# Substitutions in a minibinder against a DUF5666 domain-containing protein

The target was a DUF5666 domain-containing protein from Pseudomonadota.

Target sequence: MKRLSLAVIAAGVLTLPAWGHHSHGNYTMTEYVNLEGTVTELHWINPHIWIYLEVTDESGESAIWALEAAGASGLARQGITQDMVQAGDKISVRCHHLRDRSNGCLLGFLTPEGGEEREWD

Starting binder: SLLEKAEKYLKKNPGYFKEEYSYFDDPEYKNDPEKLLELFKSQRDFLKKAKGSETLKILFAAQVYNFMKHSKEASEEYKEKIKKFFEEVLEELE

All structures and outcomes here were computed, from predicted complexes assessed at the interface, and none was measured.

## 1. Positions 16 and 39

With histidine in place of the binder's Tyr16 and glutamine in place of Leu39, predicted binding was weaker. In its loop, His16 preserved the tyrosine's contact with target His48 and its hydrogen bond to Glu68. On helix 2, however, Leu39 had rested against target His43 and Ile45, which glutamine only grazed. That lost packing may have contributed. The starting design remained the incumbent.

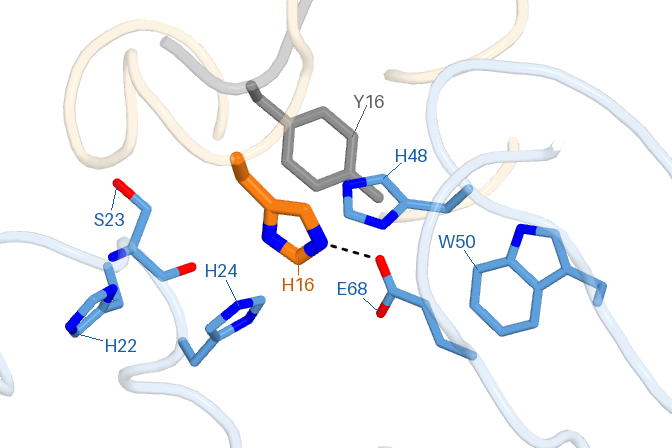
Histidine in place of Tyr16 near target His48 and Glu68, with the old side chain gray, the new one orange and target residues blue. Dashes in these pictures mark polar contacts in a single prediction; a bond that most other predictions lack is treated as absent in the text.

## 2. Positions 16, 39 and 54

Lysine in place of Tyr16, threonine in place of Leu39 and lysine in place of Glu54 seemed to leave predicted affinity about where it was. Lys16 lay against target Ser23 and His48 and formed a salt bridge with Glu68, so an aromatic ring appeared dispensable there. Thr39 kept target His43 but lost Ile45, and Lys54, on helix 3, made no lasting contact. The incumbent stayed.

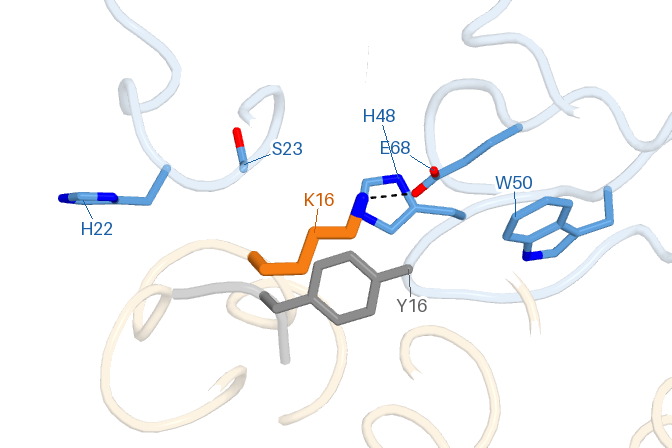
Lysine in place of Tyr16, with target Ser23, His48 and Glu68.

## 3. Positions 42, 43 and 69

The candidate with lysine in place of Ser42, glutamate in place of Gln43 and glutamate in place of Lys69 showed a predicted loss of affinity. On helix 2, Lys42 turned a hydrogen bond with target Glu41 into a salt bridge. Glu43 hydrogen-bonded to target His43 but gave up the glutamine's packing and hydrogen bond with Tyr52, perhaps outweighing the new charge pair. Position 69 had no stable contact in either form.

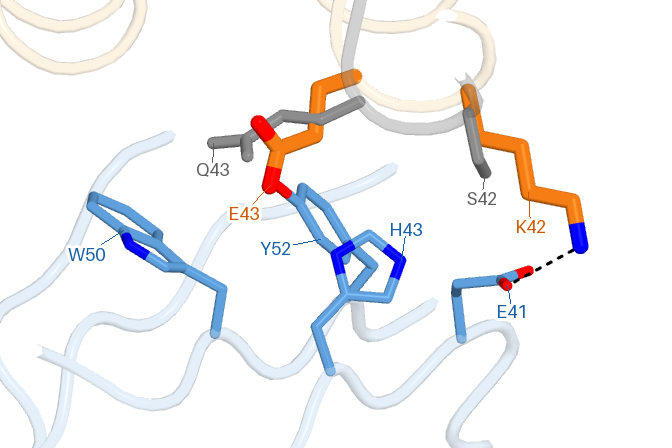
Lysine in place of Ser42 and glutamate in place of Gln43, with target Glu41, His43 and Tyr52.

## 4. Positions 9, 28 and 53

Once leucine was introduced in place of Tyr9, lysine in place of Glu28 and proline in place of Ser53, the binder was predicted to bind far more weakly. It could not be placed reliably on the target. Tyr9, on helix 1, and the loop residue Glu28 had made only glancing contacts, but Ser53 had hydrogen-bonded to target Ser102. Proline lacks a hydroxyl and restricts the backbone, making it a plausible cause, though not an isolated one.

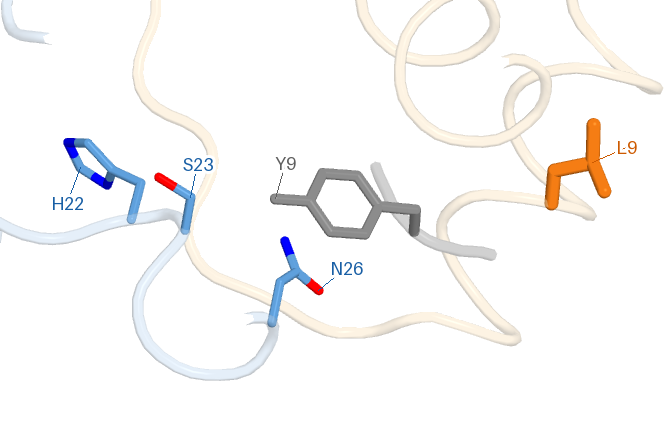
Leucine in place of Tyr9, overlaid on the earlier pose, with target His22, Ser23 and Asn26.

## 5. Positions 42 and 46

For binding to the target, tyrosine in place of Ser42 with leucine in place of Phe46 was predicted to be very harmful. No dependable arrangement of the complex emerged. From helix 2, Phe46 had covered target Tyr52, Ile64 and Ala66, a largely nonpolar patch suited to a broad ring. Leucine may have covered too little, or tyrosine may have crowded the space beside target Glu41.

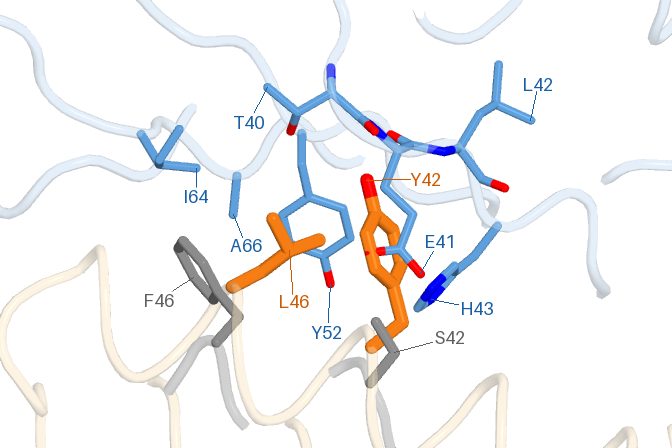
Tyrosine in place of Ser42 and leucine in place of Phe46, overlaid on the earlier pose, with target Glu41, Tyr52, Ile64 and Ala66.

## 6. Positions 20, 54 and 56

Carrying arginine in place of Glu20, valine in place of Glu54 and isoleucine in place of Leu56, the binder was predicted to bind far worse than the incumbent. Both glutamates had been peripheral, whereas Leu56, on helix 3, had nestled against target Trp50, Ala66 and Leu98. Isoleucine lost Trp50 and met Gly104, the binder shifted, and its Phe46 left target Ala66. Isoleucine branches nearer the backbone than leucine, so shape may have mattered as much as hydrophobicity.

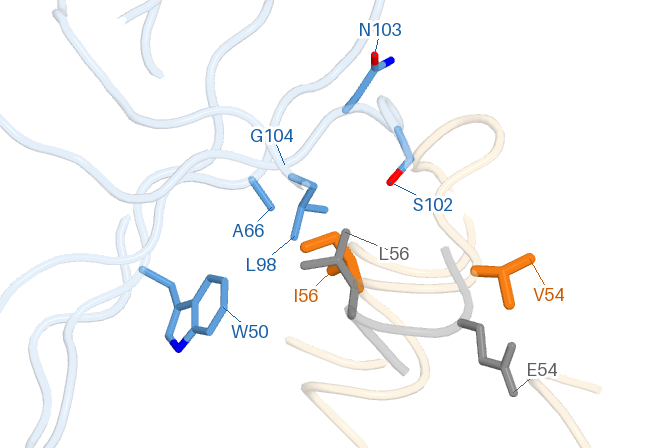
Isoleucine in place of Leu56 and valine in place of Glu54, with target Trp50, Ala66, Leu98 and Gly104.

## 7. Positions 13 and 20

With histidine in place of Asn13 and glutamine in place of Glu20, modelled binding was weaker. Both were loop positions at the edge of the interface. His13 brushed target His22, and Gln20 lost a faint contact with target Arg77. These small changes did not explain the result.

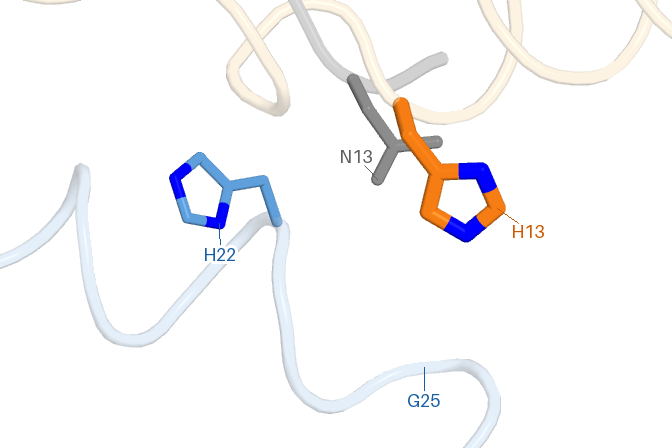
Histidine in place of Asn13, with target His22 and Gly25.

## 8. Positions 17, 43 and 59

Lysine in place of Phe17, tyrosine in place of Gln43 and isoleucine in place of Leu59 appeared to leave predicted affinity lower. The loop residue Phe17 had leaned on target Pro47, a favorable pairing of rings that lysine did not replace. Tyr43 kept target His43 but lost Tyr52, and the binder moved. On helix 3, Ile59 met target Trp50 more firmly than leucine had, apparently without making up the difference.

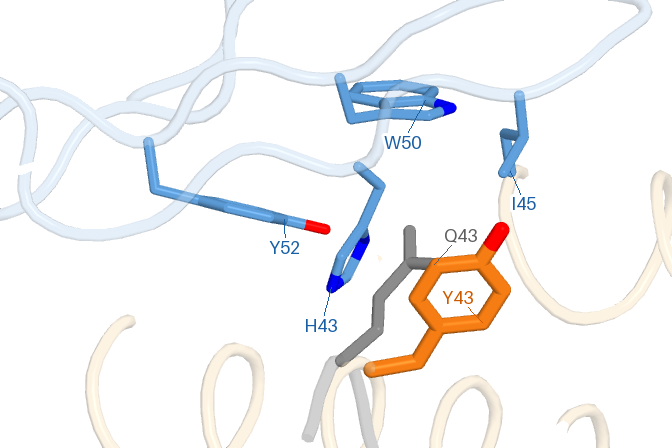
Tyrosine in place of Gln43, with target His43 and Tyr52.

## 9. Positions 20 and 59

The candidate with alanine in place of Glu20 and phenylalanine in place of Leu59 was predicted to roughly match the incumbent, which was retained. Leu59 had only skimmed the target, while the larger ring pressed against its Asn26, Tyr27, Trp50 and Leu98. Ala20 remained marginal, and binder Tyr21 lost target Asn46. Filling more space brought no net predicted benefit.

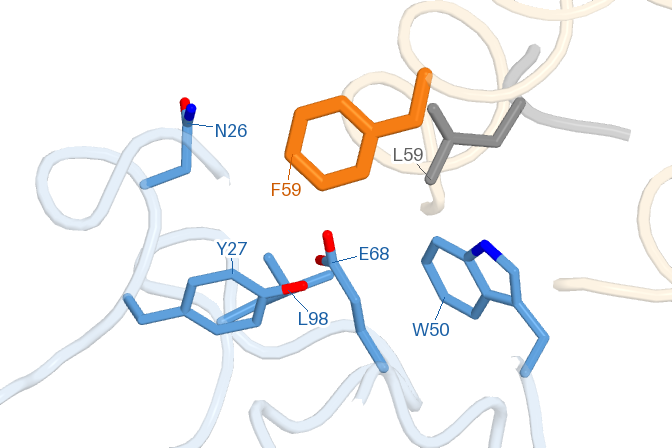
Phenylalanine in place of Leu59, with target Asn26, Tyr27, Trp50 and Leu98.

## 10. Positions 43 and 56

Once leucine stood in place of Gln43 and valine in place of Leu56, the binder became a much weaker one in the prediction. Its position on the target was uncertain. Leucine could not reproduce the side-chain hydrogen bond to target Tyr52, and the shorter valine probably could not span Trp50, Ala66 and Leu98. Either change could have been responsible.

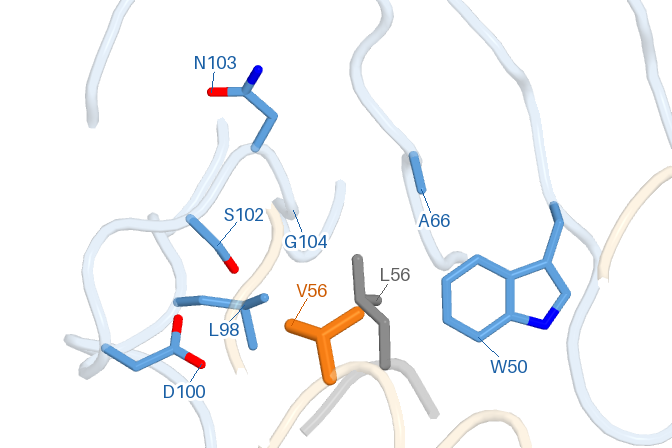
Valine in place of Leu56, overlaid on the earlier pose, with target Trp50, Ala66 and Leu98.

## 11. Positions 17 and 53

For predicted binding, tryptophan in place of Phe17 with aspartate in place of Ser53 was very damaging. The bulkier Trp17 only grazed target Pro47. Asp53 hydrogen-bonded to the backbone of target Asn103 instead of to Ser102, bringing a negative charge to the region of Asp100, where it may have been unwelcome. The binder shifted, separating its Gln43 from a hydrogen bond with target Tyr52 and its Phe46 from Ala66.

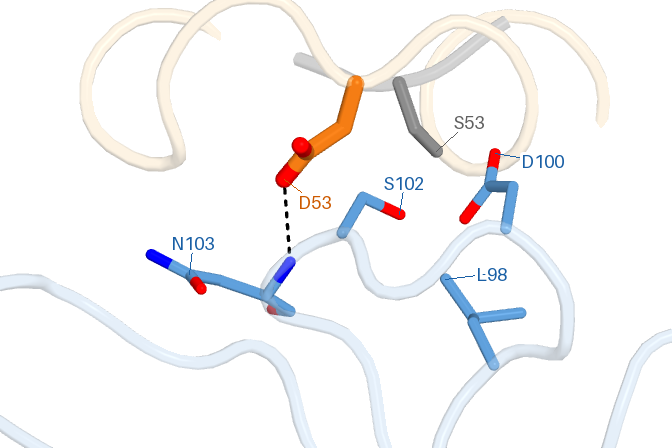
Aspartate in place of Ser53, with target Asp100, Ser102 and Asn103.

## 12. Positions 15, 17 and 56

Carrying serine in place of Gly15, glycine in place of Phe17 and glutamine in place of Leu56, the binder was expected to bind far worse than the incumbent. No trustworthy binding geometry was found. Gly15 had made no lasting contact, but the other substitutions removed the ring from target Pro47 and put a polar amide where leucine had met Trp50, Ala66 and Leu98. Both probably sacrificed nonpolar packing.

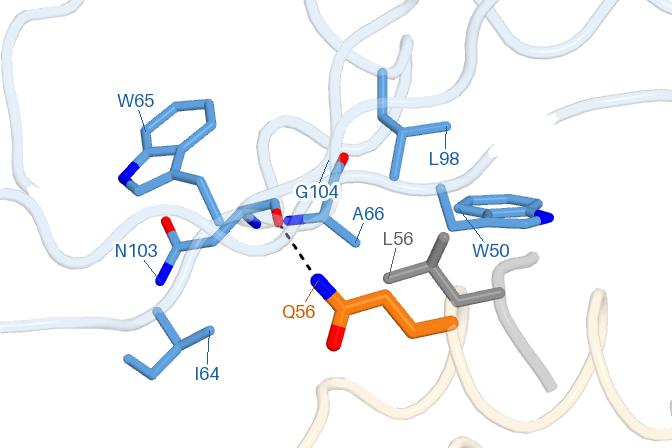
Glutamine in place of Leu56, with target Trp50, Ala66 and Leu98.

## 13. Positions 17, 21 and 59

With leucine in place of Phe17, histidine in place of Tyr21 and methionine in place of Leu59, computed binding was weaker. Leu17 no longer held target Pro47, and His21, also in a loop, lost the tyrosine's contact with Asn46. Met59 reached target Tyr27, but the binder moved and its Gln43 lost the hydrogen bond to Tyr52. Hydrophobicity alone seemed insufficient at position 17.

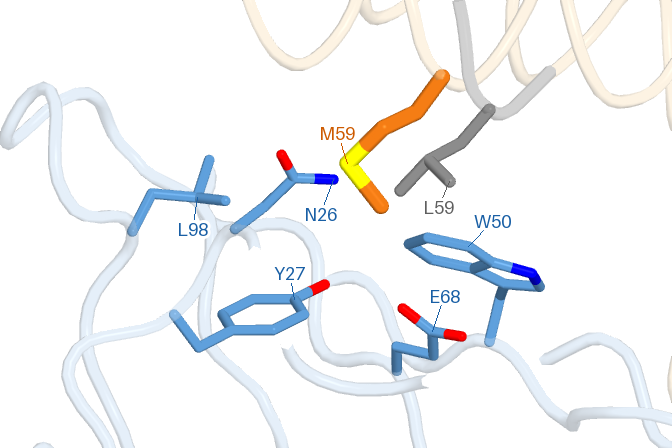
Methionine in place of Leu59, with target Tyr27 and Trp50.

## 14. Positions 13, 17 and 55

Histidines in place of Asn13, Phe17 and Thr55 seemed to leave predicted affinity far lower. Neither His13 nor His17 engaged the target consistently. On helix 3, Thr55 had fitted against target Asn26 and Leu98 while hydrogen-bonding to Asp100. Histidine touched those residues but lost the bond. As the binder shifted, its Tyr16 lost target His48 and Glu68, and its Gln43 lost the bond to Tyr52, so the disruption extended beyond the substituted sites.

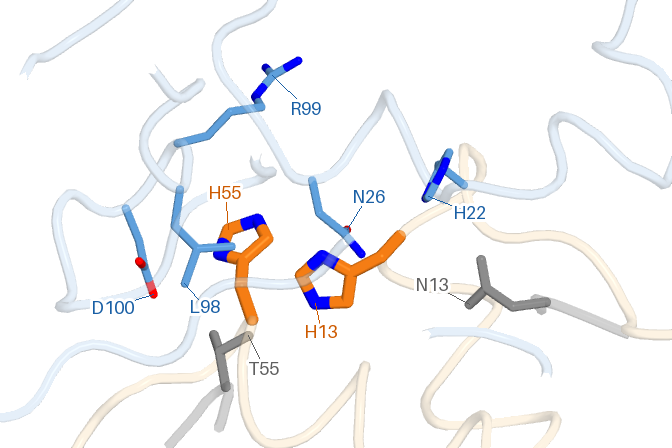
Histidines in place of Thr55 and Asn13, with target His22, Asn26, Leu98 and Asp100.

## 15. Positions 19 and 21

The candidate with aspartate in place of Glu19 and phenylalanine in place of Tyr21 showed a predicted gain in affinity. Loop position 19 made no lasting contact either way. Phe21 kept the contact with target Asn46 and added Pro47, which may have helped, although an indirect effect of Asp19 could not be excluded. This candidate became the incumbent, carrying both substitutions forward.

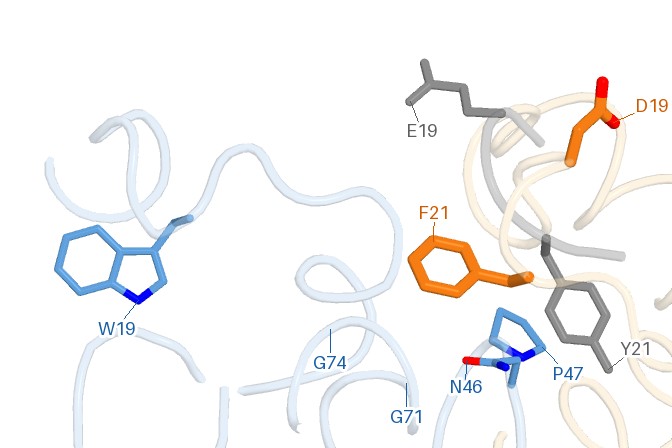
Phenylalanine in place of Tyr21 and aspartate in place of Glu19, with target Asn46 and Pro47.

## 16. Positions 13, 29 and 39

Once serine was introduced in place of Asn13, leucine in place of Tyr29 and valine in place of Leu39, predicted binding was neither appreciably tighter nor weaker. Ser13 stayed peripheral. Leu29, in a loop, and Val39 both settled against target Ile45, a natural partner for aliphatic side chains. The binder shifted, gaining hydrogen bonds to target Asn46 and His43 while its Tyr16 lost Ser23, His48 and Glu68. These changes may have cancelled, and the incumbent stayed.

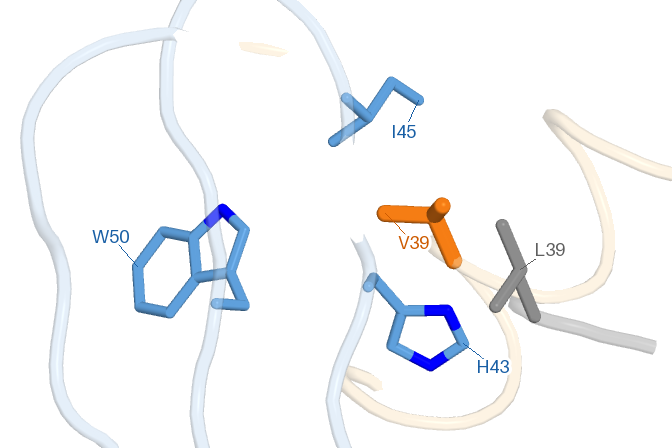
Valine in place of Leu39, with target His43 and Ile45.

## 17. Positions 17 and 21

For binding to the target, tyrosine in place of Phe17 with aspartate in place of Phe21 was predicted to be of little consequence. Tyr17 preserved the contact with target Pro47, as suited a ring so like phenylalanine's. Asp21 lost Pro47 and only brushed Asn46, and binder Leu56 lost target Ala66. The contacts did not explain why these losses were tolerated. Neither substitution was kept.

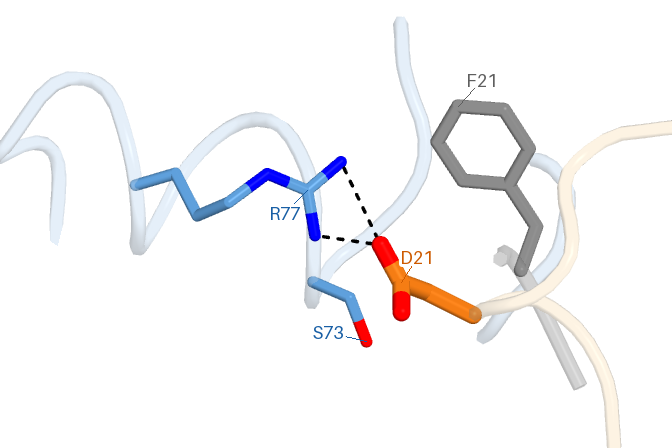
Aspartate in place of Phe21, with the old binder overlaid on the new pose and target Ser73 and Arg77.

## 18. Positions 18, 21 and 42

Carrying proline in place of Lys18, tyrosine in place of Phe21 and glycine in place of Ser42, the binder was predicted to bind better than the incumbent. Lys18 had made no stable contact, whereas Pro18 lay against target Pro47 and may have stiffened its own loop. The restored Tyr21 held target Asn46 and Pro47 and added a hydrogen bond to the Asn46 backbone. Gly42 gave up the bond to target Glu41, while binder Leu59 closed on Trp50. All three substitutions were kept, and none could be credited alone.

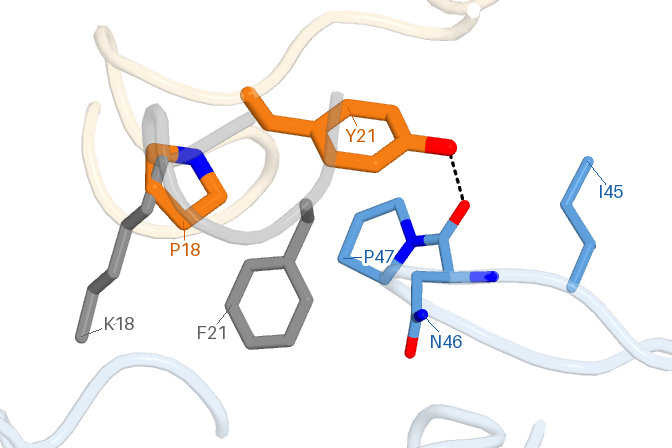
Tyrosine in place of Phe21 and proline in place of Lys18, with the old binder overlaid on the new pose and target Ile45, Asn46 and Pro47.

## What the predictions favored

Candidate 18 was the best overall, with a confidently modelled interface and stronger predicted binding than the starting design. It differed from the start only by Pro18, Asp19 and Gly42.

Final binder: SLLEKAEKYLKKNPGYFPDEYSYFDDPEYKNDPEKLLELFKGQRDFLKKAKGSETLKILFAAQVYNFMKHSKEASEEYKEKIKKFFEEVLEELE

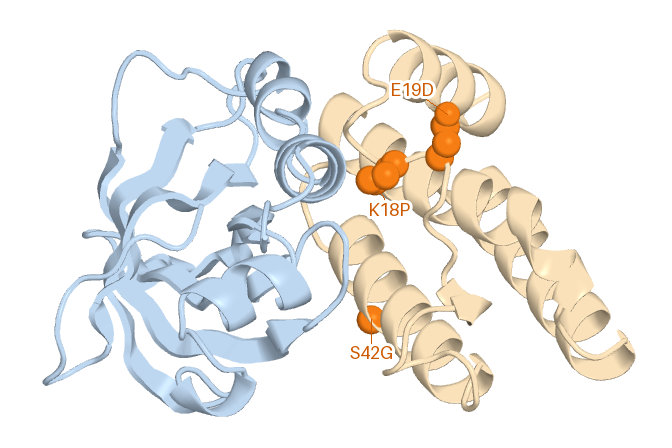
The final complex, with the target pale blue, the binder pale orange and side chains that differ from the start as orange spheres.

Because substitutions came in groups, these preferences were inferences. The predictions favored a nonpolar center, with binder Phe46 over target Tyr52, Ile64 and Ala66, and binder Leu56 against Trp50, Ala66 and Leu98. Every candidate that changed either fared far worse. Beside them, small hydroxyl-bearing side chains suited binder positions 53 and 55, bonding to target Ser102 and Asp100.

At target Pro47, the predictions favored phenylalanine or tyrosine at binder position 17, joined in the best design by Pro18 and Tyr21. Position 16 accepted tyrosine or lysine, each able to lie along target His48 and bond to Glu68. Position 39 tolerated leucine, valine or threonine against target His43, and position 59 leucine or phenylalanine beside Trp50. Position 42 needed no hydrogen bond to target Glu41.

The predictions argued against β-branched or polar residues at binder position 56, proline or aspartate at 53, histidine at 55, and other kinds of side chain at 17. Replacing Gln43 also always accompanied weaker predicted binding, although it was not among the final design's main contacts. Extra contacts or a new salt bridge did not by themselves ensure a predicted gain. Both improvements left the nonpolar center unchanged and added packing around target Pro47.